Scientist: The binder covers a mostly helical surface, with a neighbouring loop, on a DUF1904 domain-containing protein from Shewanella. It is an antibody Fv, with VH and VL each numbered sequentially.

The target: MPHIRVSGIPEAAVATLSIDLLKALADICQAKPESFILDWINSNSYRDGDQIKDIAQVEVLWFPKDPETHHRAQTVIREALLKVYPGLKHVIVMFRELEPSTYYKDGQHY

The starting design: VH: QVQLQESGPGLVKPSQTLSLTCTVSGYLKVSLGMWNWIRQHPGKGLEWIGYILEDEAETYNPSLKSRVTISRDTSKNQFSLKLSSVTAADTAVYYCARFSVLFTYWGQGTLVTVSS VL: DVVMTQSPLSLPVTLGQPASISCRSSQSLEDDDQNVIREWFQQRPGQSPRLLIYGRYYRASGVPDRFSGSGSGTDFTLKISRVEAEDVGVYYCYQMLEDLATFGQGTKLEIK

Backbone model:
Amino acid sequence: MPHIRVSGIPEAAVATLSIDLLKALADICQAKPESFILDWINSNSYRDGDQIKDIAQVEVLWFPKDPETHHRAQTVIREALLKVYPGLKHVIVMFRELEPSTYYKDGQHY
Amino acid sequence: QVQLQESGPGLVKPSQTLSLTCTVSGYLKVSLGMWNWIRQHPGKGLEWIGYILEDEAETYNPSLKSRVTISRDTSKNQFSLKLSSVTAADTAVYYCARFSVLFTYWGQGTLVTVSS
Amino acid sequence: DVVMTQSPLSLPVTLGQPASISCRSSQSLEDDDQNVIREWFQQRPGQSPRLLIYGRYYRASGVPDRFSGSGSGTDFTLKISRVEAEDVGVYYCYQMLEDLATFGQGTKLEIK
Repeated sequence: MPHIRVSGIPEAAVATLSIDLLKALADICQAKPESFILDWINSNSYRDGDQIKDIAQVEVLWFPKDPETHHRAQTVIREALLKVYPGLKHVIVMFRELEPSTYYKDGQHY
Repeated sequence: QVQLQESGPGLVKPSQTLSLTCTVSGYLKVSLGMWNWIRQHPGKGLEWIGYILEDEAETYNPSLKSRVTISRDTSKNQFSLKLSSVTAADTAVYYCARFSVLFTYWGQGTLVTVSS
Repeated sequence: DVVMTQSPLSLPVTLGQPASISCRSSQSLEDDDQNVIREWFQQRPGQSPRLLIYGRYYRASGVPDRFSGSGSGTDFTLKISRVEAEDVGVYYCYQMLEDLATFGQGTKLEIK
């Protein structure tokens, strides 16, 4: 059950992102698009008193994947973001590994 | 099934405005995503004209920027190209396209000839 | 003001042999402060273009595994391991840097 959290871009851009991104990630992972959750995270980022407006941050929480899958996934995420919000200077993608035995859905773990 | 279809006059006189419409059918909405116009002169390569984004941000090829406008009509699920002050050098096949991360949706292309 | 330069512009290839097409961007792309999209498009005779390679390396949906991409910095390359008759057409490199998109001049691939 991958969880994808996006901050640093407007909510409308994340809604647009959801059209193709989840299908692409599901293809990479050999999973169903319905297994993915995409969240827009409303946040403001700052440096030296100024608001940062050209950096997107993506947190991906999922079960263990190999390095090739990480690289392909971050490529898909980055390019999808640039095709909905092309003014970004940086796209940061962070992968966080979930432990199946501690991930519960409807009272049951994997 | 997503389909893009260009429509508009195939013949335009010099100094007039070239006007094309892309009609989008299927599940995609022109209010979402990156919607492009691209042209191809006879016997030559692809030239990107510009795109419009969901927040109506428009970006144009600098060589065409002074003459081009891209707009959309969400009620008809269409987006449009206007190119002003055309000359014979604007004769080309014009494509509308939506760029996605794993594939692109393109229209069939429509030839526009600029001639007296 | 980015120029994408393809080499060669004309590529006659014997059926079943490999082919390689290069693209160079005039903008330095080794700057870690910039994000870029780099892709390859294929246009078969009489057809609309289609996306072939995204992310420099990865095949788009429905693209045969004889196509591959590589590259770093300002240079990137499309390879076809064994050219087939259906591969005839024009190949375009493409870059989006910040908000501006640019196609290369095209490489016409023909069977000789």

Colleague: Every structure and binding effect here comes from prediction, not measurement. Each step is compared with the baseline, the best design so far.

Scientist: What does I37E do in VL's CDR-L1?

Colleague: The modelled interface deteriorates sharply. I37 lies against the target's E79, L82 and K83, and the mutant cannot be placed reliably. Glutamate probably sacrifices hydrophobic packing while bringing negative charge close to E79.

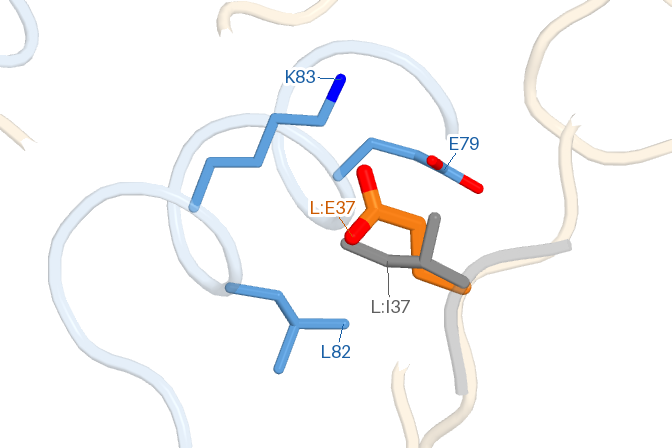
VL I37E near target E79, L82 and K83, with the old side chain gray, the new one orange and target residues blue. Here and below, any dashes link polar atoms that lie close in one sampled model; a bond that most other predictions lack is treated as absent in the text.

Scientist: And VL Y58P, in CDR-L2?

Colleague: It is a far poorer predicted binder. Tyrosine hydrogen-bonds to the target's H71 and packs against H71, R72 and T75. With proline the binding arrangement is uncertain; its constrained backbone may distort the loop.

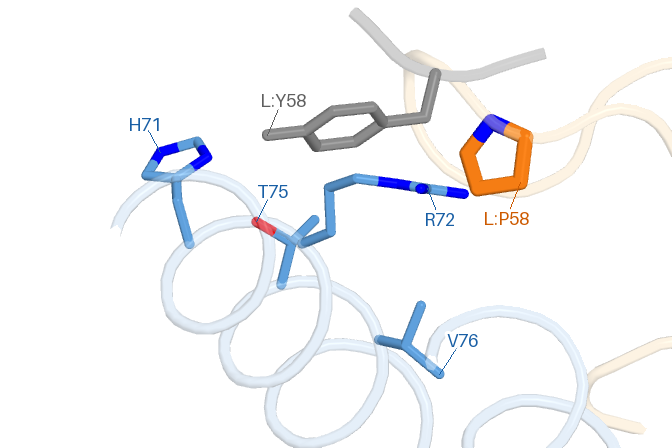
VL Y58P near target H71, R72, T75 and V76.

Scientist: What about VL D33E, in CDR-L1?

Colleague: Predicted binding is essentially unchanged. Aspartate touches the target's H90, while the longer glutamate finds no lasting partner, so that contact seems dispensable.

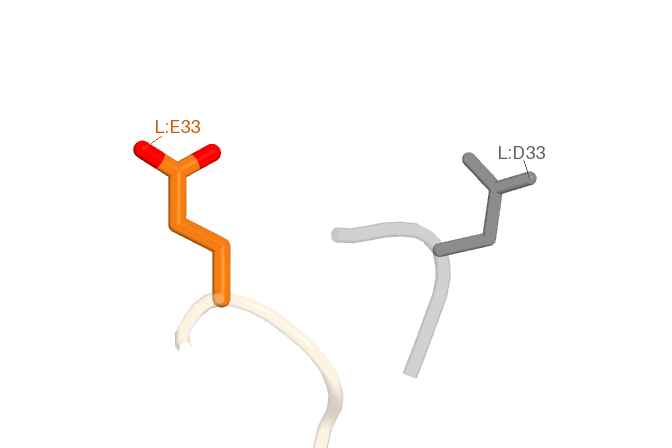
VL D33E, with the old binder superimposed on the new pose.

Scientist: How does VH E54Q fare in CDR-H2?

Colleague: It is predicted to improve binding and becomes the baseline. Glutamate touches only the target's A12. Glutamine adds A13 and a hydrogen bond to the V84 backbone, though VL Y54 loses contact with T75. A neutral side chain may settle more easily beside these alanines.

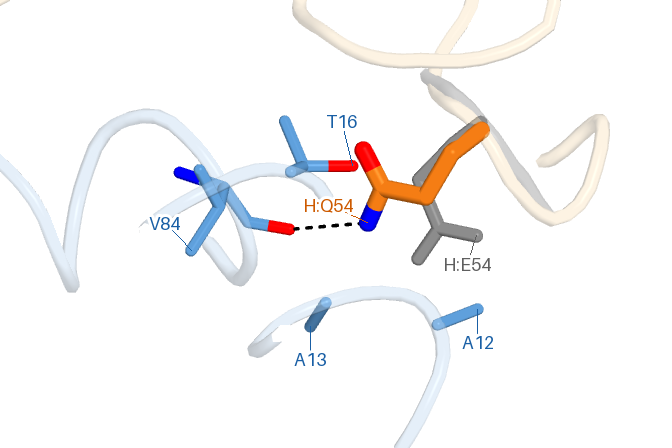
VH E54Q near target A12, A13, T16 and V84.

Scientist: What follows from VH Y27W, in CDR-H1?

Colleague: Predicted binding stays about level. A hydrogen bond to the target's K23 gives way to packing on I19, and VH Q54 replaces VH L32 against T16. The exchanges may offset each other, and Y27 stays.

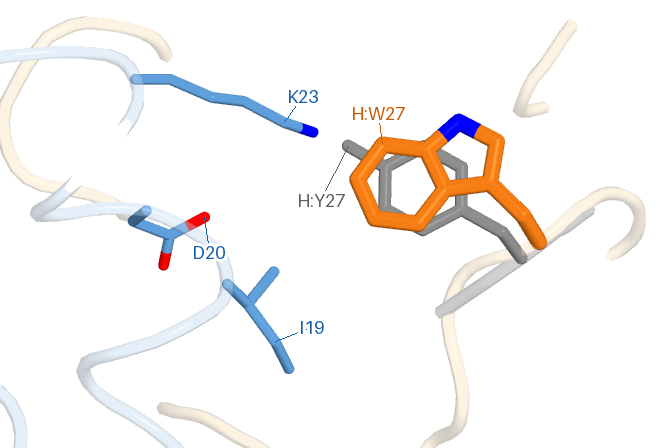
VH Y27W near target I19, D20 and K23.

Scientist: And VL D99F, in CDR-L3?

Colleague: The modelled interface is no better or worse. Aspartate grazes the target's P86, whereas phenylalanine rests on P86 and G87. That extra contact brings no clear benefit, so we keep D99.

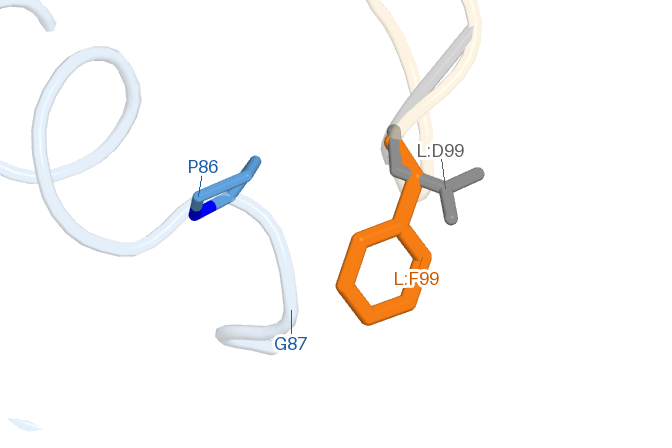
VL D99F near target P86 and G87.

Scientist: What does Y54W do in the VL framework?

Colleague: It leaves predicted binding much the same. In the baseline, tyrosine hydrogen-bonds to the target's R72 and touches V76. Tryptophan trades that bond for packing on T75. Meanwhile, VH L32 shifts from T16 to A15, and VH Q54 bonds to T16.

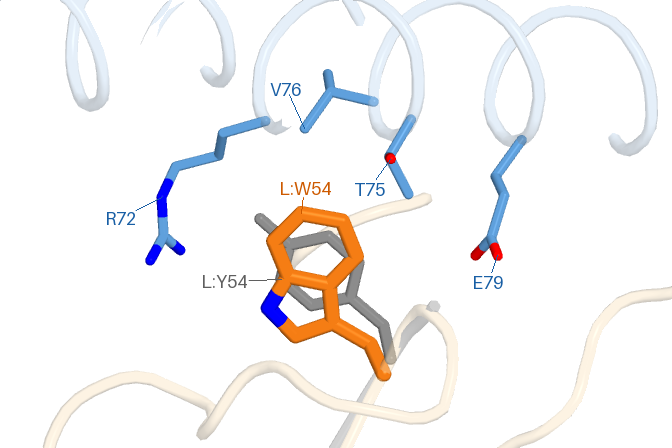
VL Y54W near target R72, T75, V76 and E79.

Scientist: And VL Y54F?

Colleague: It is a comparable predicted binder. Without the hydroxyl, the bond to the target's R72 goes, but V76 packing remains, and VL V36 gains a backbone hydrogen bond to R78. All three aromatic rings seem to serve, and tyrosine stays.

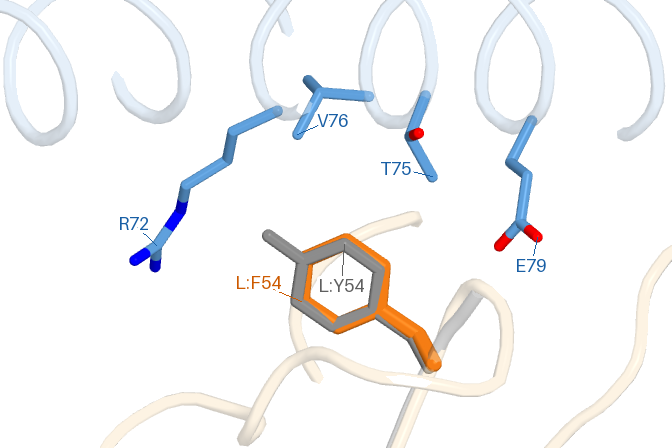
VL Y54F near target R72, T75, V76 and E79.

Scientist: Back in VH, what about Q54F?

Colleague: Predicted binding hardly moves, so Q54 remains. Phenylalanine keeps the target's A12 and A13 and exchanges the V84 hydrogen bond for Y85 packing, while VL V36 again bonds to R78. Since both neutral residues do similarly well, shedding glutamate's charge may matter more than any particular bond.

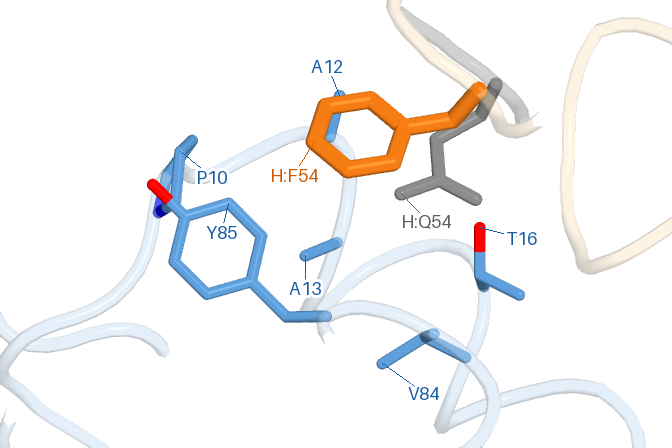
VH Q54F near target P10, A12, A13, T16, V84 and Y85.

Scientist: How does VL N35L do in CDR-L1?

Colleague: The modelled interface holds steady. Asparagine touches the target's L82 and hydrogen-bonds to the K89 backbone. Leucine instead packs across L82, K89, H90 and V91, and VH Q54 bonds to T16. Broader packing may merely repay the lost bond, so the baseline stands.

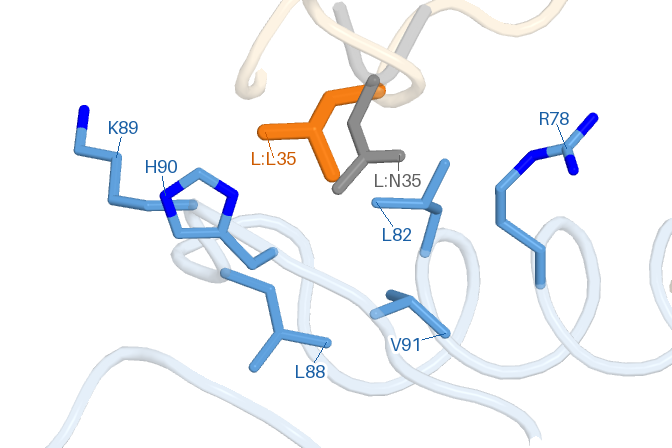
VL N35L near target R78, L82, L88, K89, H90 and V91.

Scientist: What happens with VL Y58I?

Colleague: Predicted binding is roughly unchanged, and Y58 stays. Isoleucine retains only the target's T75, and VL Y54 loses its R72 bond. In VH, Q54 gains a bond to T16, V101 reaches D20 and L102 reaches K23. Tyrosine's contacts look replaceable, suggesting that proline's trouble lies in the backbone.

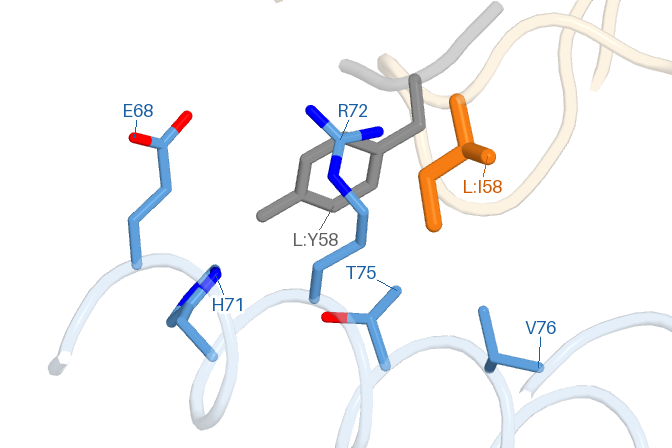
VL Y58I near target E68, H71, R72, T75 and V76.

Scientist: And VL E98F, in CDR-L3?

Colleague: The mutation is about neutral for predicted binding and is not kept. Glutamate brushes the target's P86, while phenylalanine lies on G87. As at VL 99, a ring at this edge seems to add little.

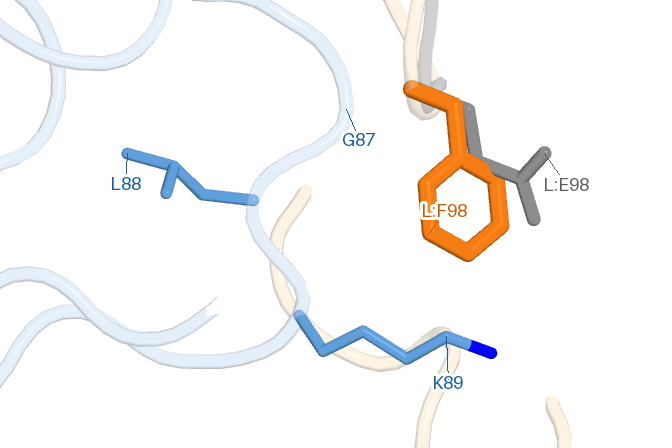
VL E98F near target G87, L88 and K89.

Scientist: What about VH S100K, in CDR-H3?

Colleague: It is predicted to impair binding severely. Serine nestles against the target's D20, hydrogen-bonding to it, and makes a backbone hydrogen bond to K83. The mutant has no dependable placement. Lysine could in principle pair with D20, but it may be too long, and VH R98 already forms that salt bridge.

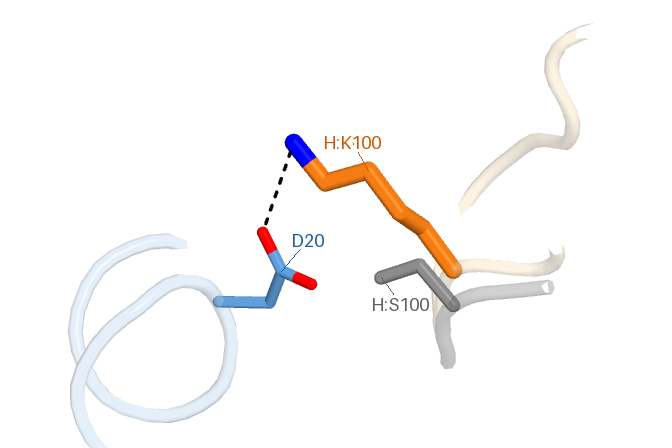
VH S100K near target D20.

Scientist: How does VH L53I fare in CDR-H2?

Colleague: It makes a similar predicted binder, so L53 stays. Both hydrophobic side chains rest on the target's P86, and the VL V36 bond to R78 reappears. The exact branching seems unimportant.

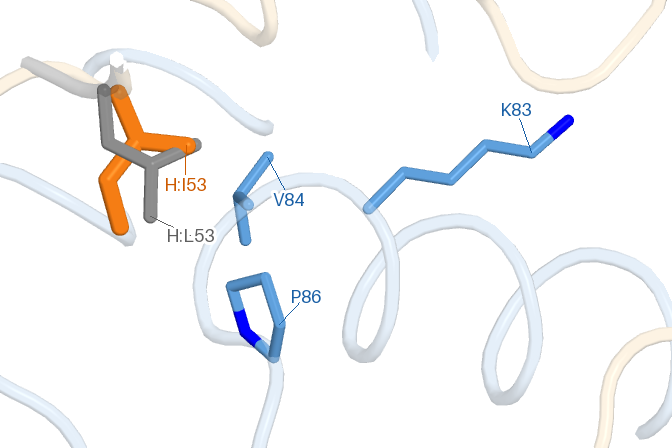
VH L53I near target K83, V84 and P86.

Scientist: And VH L28S, in CDR-H1?

Colleague: Predicted binding shows little change. Leucine only skims the target's I19, and serine makes no consistent contact. VH Y27 loses its K23 bond while VH Q54 gains one to T16. The position looks peripheral, and the baseline stands.

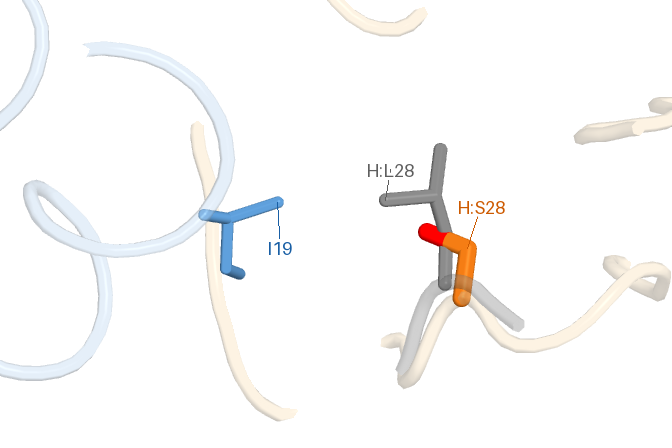
VH L28S near target I19.

Scientist: What does VH L53E do?

Colleague: It is predicted to diminish binding greatly. Leucine covers the target's P86, but with glutamate no trustworthy arrangement emerges. Given that isoleucine is tolerated, the likely problem is a charge against proline's nonpolar ring.

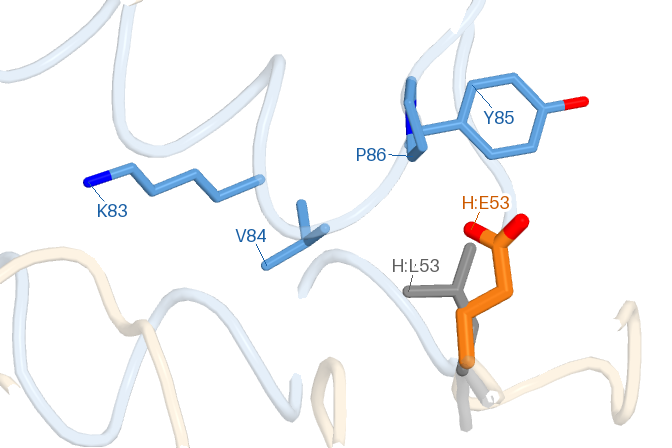
VH L53E near target K83, V84, Y85 and P86, with the variant superimposed on the earlier pose.

Scientist: And VH L32H, in CDR-H1?

Colleague: The modelled interface improves, giving a new baseline. Leucine packs against the target's T16 and I19. Histidine keeps both, reaches A15 and hydrogen-bonds to T16. Its flat, polar ring plausibly suits a patch that mixes nonpolar surface with a threonine hydroxyl.

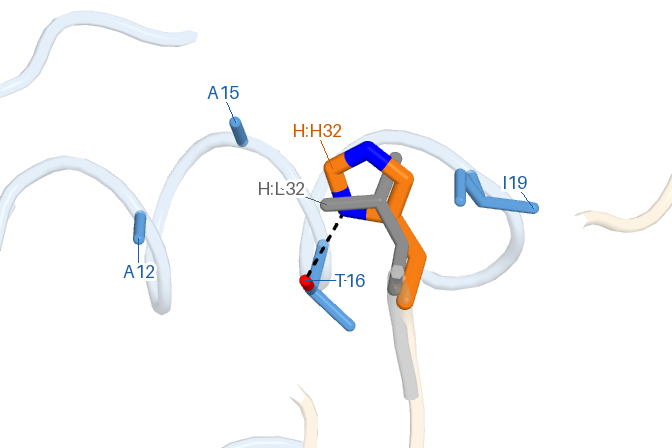
VH L32H near target A12, A15, T16 and I19.

Scientist: Which design comes out best overall?

Colleague: The one carrying VH E54Q and VH L32H. It is a better predicted binder than the start, with a confidently modelled interface.

Its sequence: VH: QVQLQESGPGLVKPSQTLSLTCTVSGYLKVSHGMWNWIRQHPGKGLEWIGYILQDEAETYNPSLKSRVTISRDTSKNQFSLKLSSVTAADTAVYYCARFSVLFTYWGQGTLVTVSS VL: DVVMTQSPLSLPVTLGQPASISCRSSQSLEDDDQNVIREWFQQRPGQSPRLLIYGRYYRASGVPDRFSGSGSGTDFTLKISRVEAEDVGVYYCYQMLEDLATFGQGTKLEIK

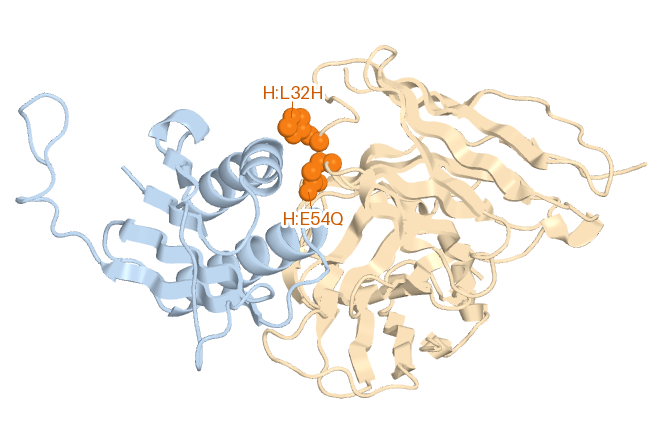
The final complex, with the target pale blue, the binder pale orange and side chains that differ from the start as orange spheres.

Scientist: So what does this target want from a binder?

Colleague: The predictions favor hydrophobic side chains at VL 37, against the target's E79, L82 and K83, and at VH 53, against P86. They favor a small hydrogen-bonding serine at VH 100, facing D20. Near the target's A12 to I19, they prefer histidine at VH 32 and a neutral glutamine or phenylalanine at VH 54.

Any of the three aromatics suits VL 54, over the target's V76, and tyrosine or isoleucine suits VL 58, over T75. Salt bridges from VH R98 to D20 and VL E39 to K83 also span the modelled interface, though no step tests them.

The predictions argue against glutamate at VL 37 or VH 53, lysine at VH 100 and proline at VL 58. Extra packing at the edges, as at VL 35, 98 and 99, offers no clear predicted gain.